The target was ClpS, a bacterial adapter protein for the ATP-dependent Clp protease: MTVTVDLDTDIKVNEQIKDFVQEPGKYKVIFLNDDATPMDFVVEILVQVFKHSEKTAQELTMKIHKDGTAIVGLYSFEIAEQRSLEATKLARANGFPLQIQIEKE

The starting binder was a nanobody: QVQLVESGGGVVQPGRSLRLSCAASGSTSSIVFMGWYRQAPGKQRELVASIFSRGGSTNYADSVKGRFTISRDNSKNTMYLQMNSLKPEDTAVYYCYAFSLSEDDDGLIESDIYWGQGTQVTVSS

A model of the two together, with the target as the first chain:
Amino acid sequence: MTVTVDLDTDIKVNEQIKDFVQEPGKYKVIFLNDDATPMDFVVEILVQVFKHSEKTAQELTMKIHKDGTAIVGLYSFEIAEQRSLEATKLARANGFPLQIQIEKE
Amino acid sequence: QVQLVESGGGVVQPGRSLRLSCAASGSTSSIVFMGWYRQAPGKQRELVASIFSRGGSTNYADSVKGRFTISRDNSKNTMYLQMNSLKPEDTAVYYCYAFSLSEDDDGLIESDIYWGQGTQVTVSS
């Protein structure tokens, strides 16, 4: 699976919920598997950007590989958006097509 | 703040080798990976190789696999690119690149991207 990343389009946002709506909702950050992004790179992103332990990052990476997707975090929209953006930047800087989506829980 | 200084470029004949160096200084503890990009005249910059600061995992463009080796000396904050079996197609300006991350007390993260000034590699007969 190959994912092309554009900063404006790589973070999918439920536009029915704007920042001024003060719902205490959480947002799922979802990693999608692809055939080009190395597993050890995904582990590093999960540790460095999403602050998981090495063990949890390895487990999540295996789940992404086996299941095609995994929820890697649950955050406020601001944090979900920012971490997804930074992870995407890091992936593209290495030439990897990693796709990250944000969905309301 | 990170400063990157490349060295080691030059003019060589096809089949020969060069070793590029990139010395990092400043706030280097926040660097999560470093790498090399190159840009030939009229073309877009392309990734050549990268290396993580932790663990040392490497990645290479297909066009250089088996010929180029990236490495890092953490004690000197210096990254190297050993370029063997050079071809005319490797002619380009080579840029060192570093990606750093920091986190504030609220859990917000901030990335910074640093580039060197570039070093010319020319492979010609």

Residues are numbered sequentially along each chain, without an antibody numbering scheme. All structures and binding changes described here were computed, and none was measured.

The site was mostly helical. The binder's CDR2 faced target D40, F41 and E44, while CDR1 and nearby framework residues met target L90, A93 and N94. CDR3 reached across target Q82, R83, E86 and K89. Each mutant was built on the incumbent, the best design so far, and compared with it.

## Mutant 1: positions 54, 59, 107 and 109

R54->T, N59->L, G107->T and I109->Q were strongly disfavored by the calculation. No reliable complex emerged, so the new contacts are unknown. The mutations removed R54's salt bridge to target E44, N59's hydrogen-bonding amide beside target N94, and I109's hydrophobic bulk against target R83 and E86. None can be blamed individually.

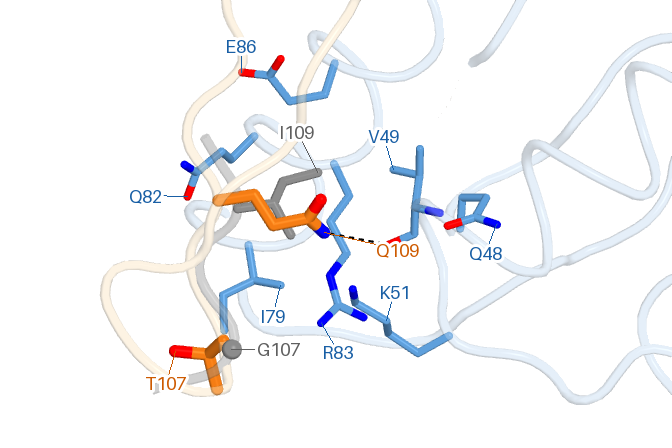
Binder I109->Q and G107->T near target Q82, R83 and E86, with old side chains gray, new ones orange and target residues blue. In every panel, a dashed line is a polar contact in that particular model; some don't hold up in repeat predictions, and the text doesn't count them.

## Mutant 2: position 55

With G55->S, the modelled interaction got stronger. Glycine had made no lasting contact from this CDR2 position, whereas serine hydrogen-bonded to target E44. A small hydroxyl donor suits a carboxylate, which probably explains the gain. This mutant became the incumbent.

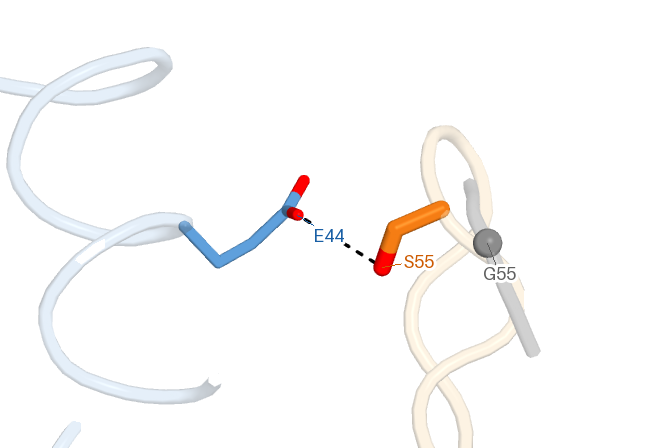
Binder G55->S beside target E44.

## Mutant 3: positions 33, 97, 108 and 109

The predicted effect of F33->I, Y97->K, L108->I and I109->F was negative. F109 reached target V49 and K51, but I33 only grazed the L90 region where phenylalanine had nestled, and I108 lost target E78. K97, like the tyrosine, made little contact. Binder N59 and G107 also lost hydrogen bonds to the target, so scattered losses may have outweighed the added reach.

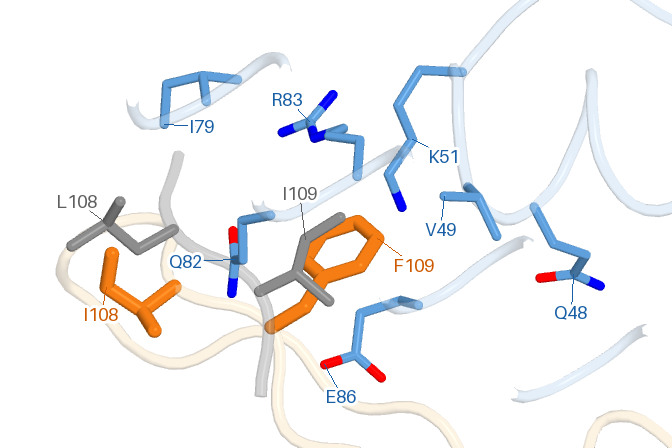
Binder I109->F and L108->I near target V49, K51, Q82, R83 and E86.

## Mutant 4: positions 54, 55, 109 and 111

R54->Q, S55->I, I109->Y and S111->I had a large negative predicted effect. The complex could not be modelled with confidence. Previously, R54 had formed salt bridges with target E44 and E54, S55 had hydrogen-bonded to E44, and S111 to target E86 and K89. Removing these polar partners together plausibly hurt, though the bulkier Y109 may have contributed.

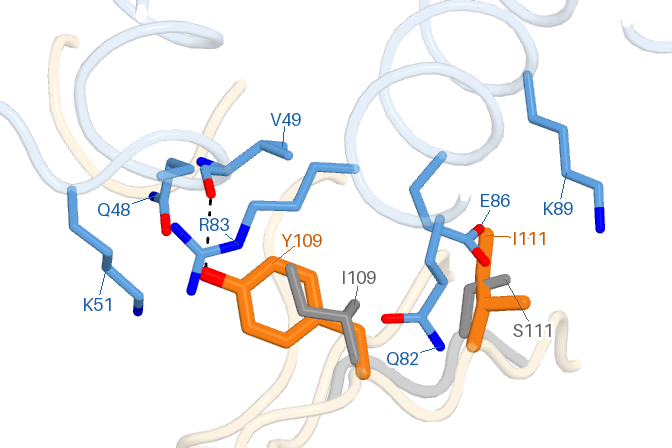
Binder I109->Y and S111->I near target Q82, R83, E86 and K89.

## Mutant 5: position 107

G107->W left the modelled interaction essentially unchanged. This CDR3 residue hydrogen-bonded to target R83 through its backbone, and tryptophan kept that bond without adding contacts. The incumbent stayed.

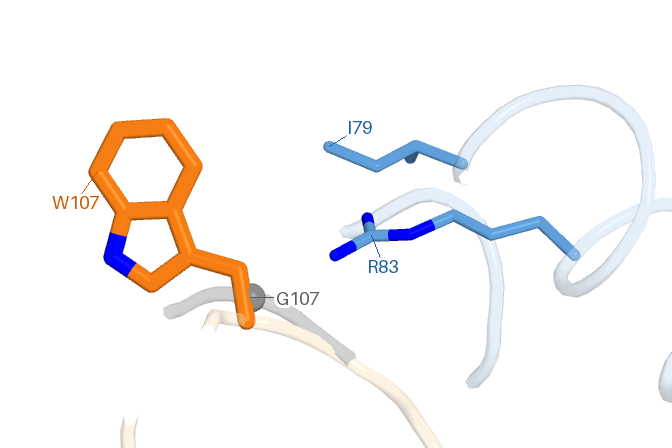
Binder G107->W near target I79 and R83.

## Mutant 6: positions 32 and 52

Under V32->F and F52->E, the modelled interaction got much weaker. F32 broadened CDR1's contact to target E44, I45 and L90. However, E52 gave up the aromatic ring's packing against target F41 and L90 and put a negative charge beside target E44, while binder S55 lost its bond to that residue. Repulsion is a likely cause, although the mutations were not separated.

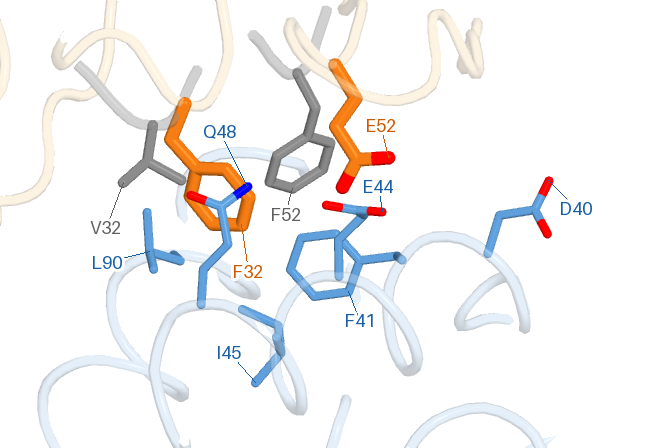
Binder V32->F and F52->E near target F41, E44, I45, Q48 and L90.

## Mutant 7: position 107

The calculation neither favored nor disfavored G107->E. The backbone bond to target R83 persisted, but no salt bridge formed. As with tryptophan, the side chain seemed to matter little, and glycine was retained.

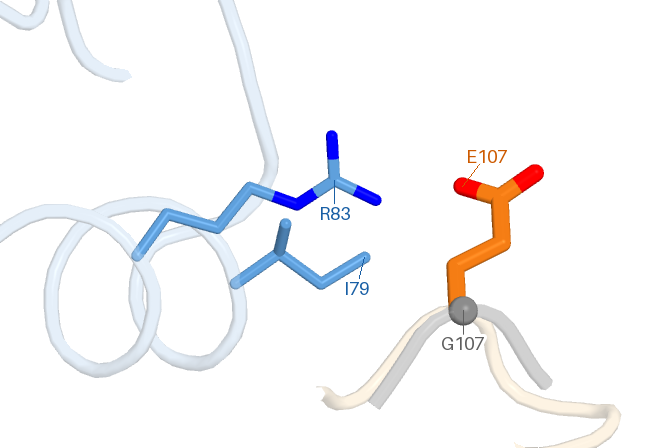
Binder G107->E near target I79 and R83.

## Mutant 8: position 33

For F33->T, the predicted effect was neutral. Threonine only brushed target L90 and N94, where the ring had packed. Meanwhile binder Y97 gained hydrogen bonds to target N94 and the A93 backbone, and binder F99 settled against A93, perhaps compensating. The mutation was not kept.

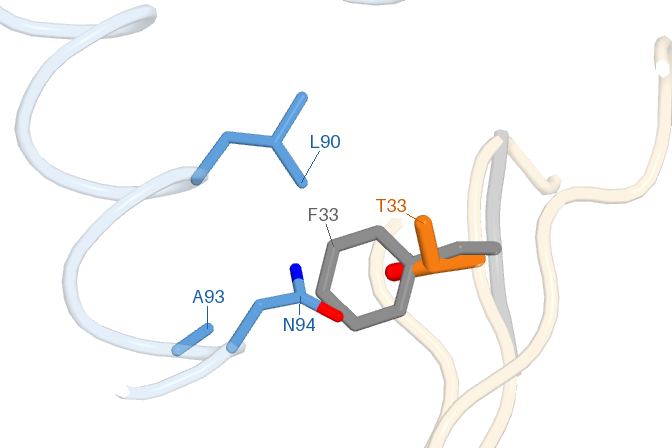
Binder F33->T near target L90, A93 and N94.

## Mutant 9: positions 57 and 110

S57->V with E110->S was favored by the calculation, and both were carried forward. Serine 57 had scarcely met target D40 in the incumbent, whereas valine packed against D40 and E44. Even acidic side chains offer carbon atoms for such packing. S110 lightly touched target E86, and removing a negative charge nearby may also have helped.

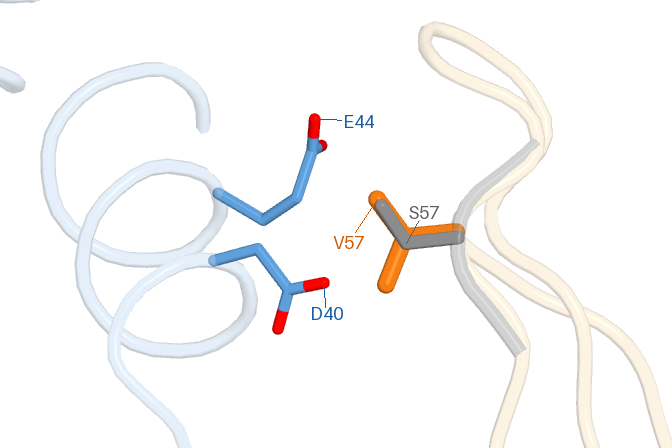
Binder S57->V beside target D40 and E44.

## Mutant 10: position 111

S111->R made the modelled interaction far weaker. Serine had hydrogen-bonded to both target E86 and K89. Arginine gained a salt bridge to E86 but brought positive charge close to K89, and binder F99 and L101 lost packing against this pair. A small hydroxyl, able to donate and accept hydrogen bonds, apparently suited these opposite charges better.

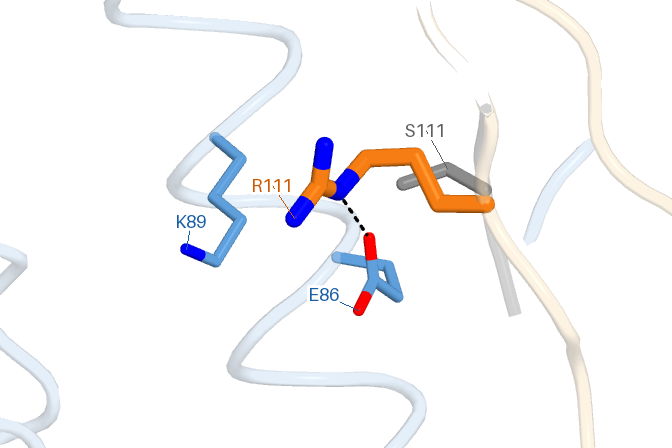
Binder S111->R beside target E86 and K89.

## Mutant 11: positions 52 and 55

The calculation heavily disfavored F52->M with S55->G. Methionine preserved the packing against target F41 and E44, while glycine lost serine's contact and hydrogen bond with E44. Given mutant 2, that reversal probably contributed, although it may not explain the whole drop.

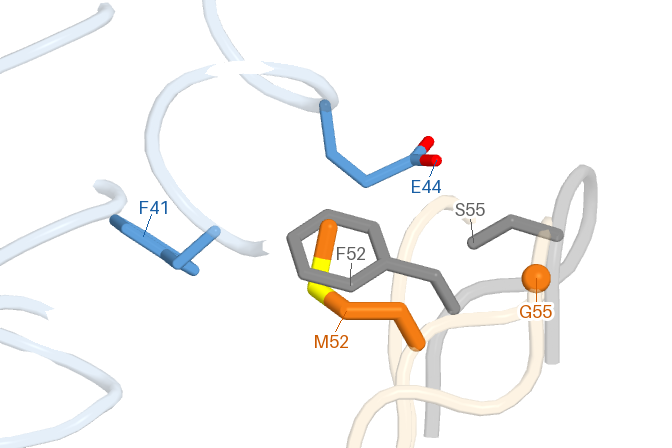
Binder F52->M and S55->G near target F41 and E44.

## Mutant 12: positions 54, 55, 99 and 108

Together, R54->S, S55->A, F99->Q and L108->K had a negative predicted effect. K108 formed a salt bridge with target E78, and Q99 traded packing on target K89 for a hydrogen bond to N94. But binder S54 and A55 made no lasting contact, suggesting that the new bonds could not replace those lost to target E44 and E54.

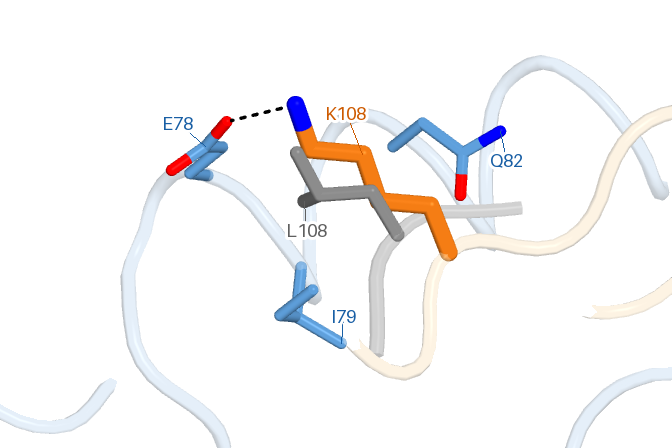
Binder L108->K near target E78, I79 and Q82.

## Mutant 13: positions 50, 52, 57 and 108

With S50->Q, F52->R, V57->K and L108->A, the modelled interaction weakened sharply. No trustworthy binding pose was found. Earlier, S50 had hydrogen-bonded to target N94, F52 and V57 had covered the D40, F41 and E44 patch, and L108 had rested on target E78 and Q82. Positive charges might seem suited to that acidic patch, but crowding and lost hydrophobic contact could have dominated.

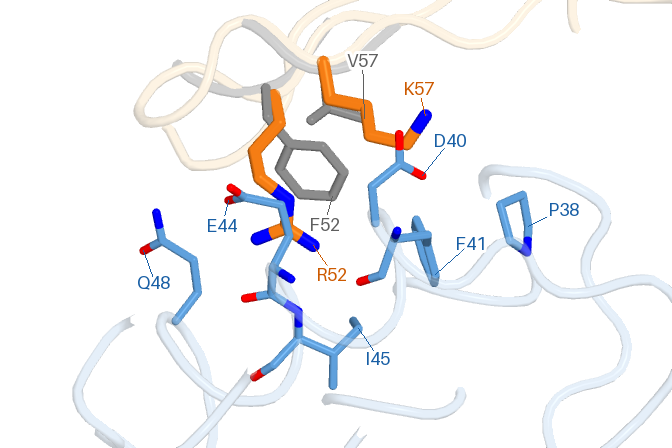
Binder F52->R and V57->K near target D40, F41 and E44, with the mutant overlaid on the incumbent's pose.

## Mutant 14: positions 33, 102, 108 and 109

The predicted effect of F33->S, S102->N, L108->N and I109->L was positive, giving a new incumbent. S33 replaced ring packing with a hydrogen bond to target N94. N108 lost target E78 but hydrogen-bonded to Q82, and L109 extended to target V49 while keeping its backbone bond to Q82. Position 102 stayed out of contact. Polar partners for the target's amides may have helped, as may binder F52's added packing on L90 and N94.

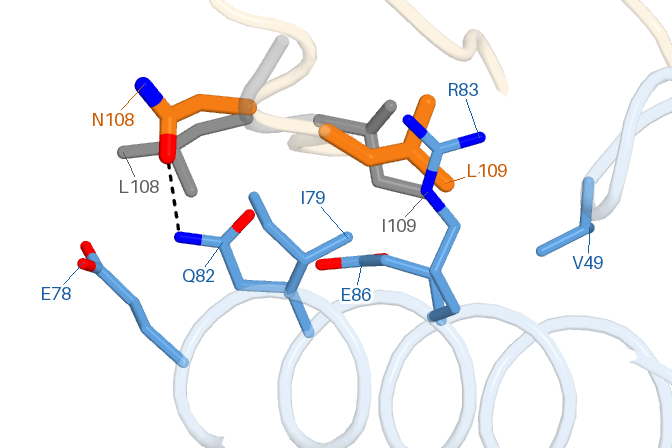
Binder I109->L and L108->N near target V49, E78, Q82, R83 and E86.

## Mutant 15: position 59

N59->G produced no appreciable predicted change. Glycine lost both the hydrogen bond to the target N94 backbone and the packing against target F96, so these contacts apparently contributed little overall. The incumbent kept asparagine.

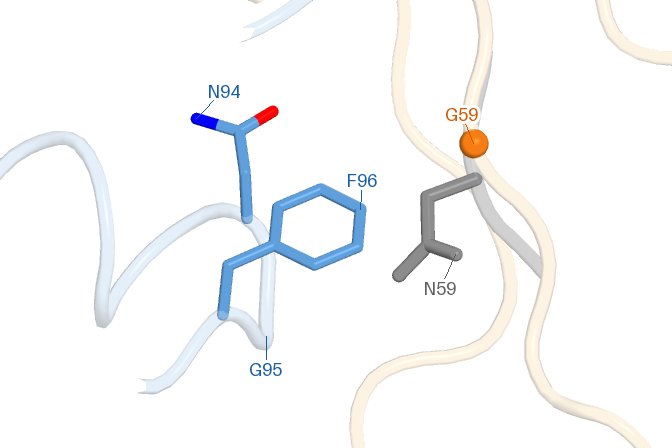
Binder N59->G near target N94, G95 and F96.

## Mutant 16: positions 52, 100, 105 and 113

F52->M, S100->G, D105->S and I113->D strengthened the modelled interaction and were all retained. M52 still packed against target F41, E44 and L90, though no longer N94, and binder V57 gained F41. The three CDR3 positions made no steady target contact before or after, and the contacts do not clearly explain the gain. Unlike in mutant 11, methionine was accompanied by S55.

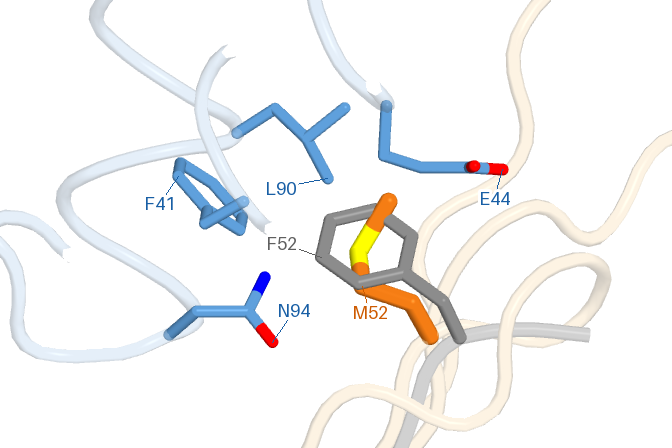
Binder F52->M near target F41, E44, L90 and N94.

## What the predictions favor

Mutant 16 was the best design overall, with a confidently modelled interface and far stronger predicted binding than the start: QVQLVESGGGVVQPGRSLRLSCAASGSTSSIVSMGWYRQAPGKQRELVASIMSRSGVTNYADSVKGRFTISRDNSKNTMYLQMNSLKPEDTAVYYCYAFGLNEDSDGNLSSDDYWGQGTQVTVSS

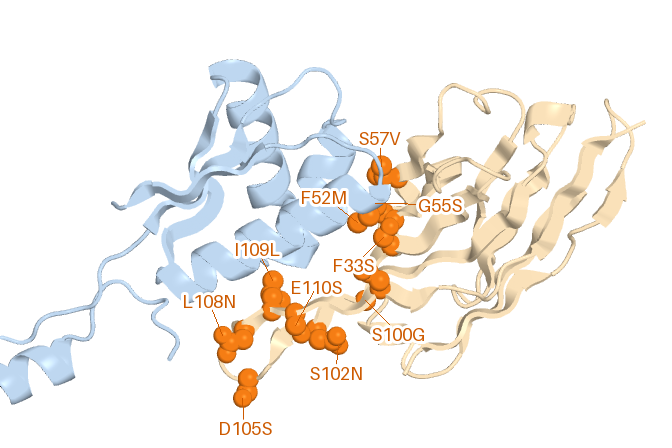
The final complex, with the target pale blue, the binder pale orange and side chains changed from the start as orange spheres.

Around target F41 and E44, the predictions favor hydrophobic packing from binder 52 (methionine or phenylalanine) and 57 (valine), alongside polar partners for E44. Serine at binder 55 has direct support, while R54 was replaced only in combinations, all disfavored.

Near target L90 and N94, the best design paired binder F99's ring with small hydrogen-bonding serines at 33 and 50. Along CDR3, it used N108 for target Q82, a hydrophobic L109 against target R83 and E86, and E103 for target K51 and R83. Binder 111 is best kept as serine between target E86 and K89. Binder 107, which contacts through its backbone, appears tolerant, and N59 appears dispensable.

The predictions argue against arginine at binder 111 and, less directly, against charge at 52 or stripping the polar groups from 54 and 55. On this surface of mixed charges, a new salt bridge did not by itself ensure stronger predicted binding.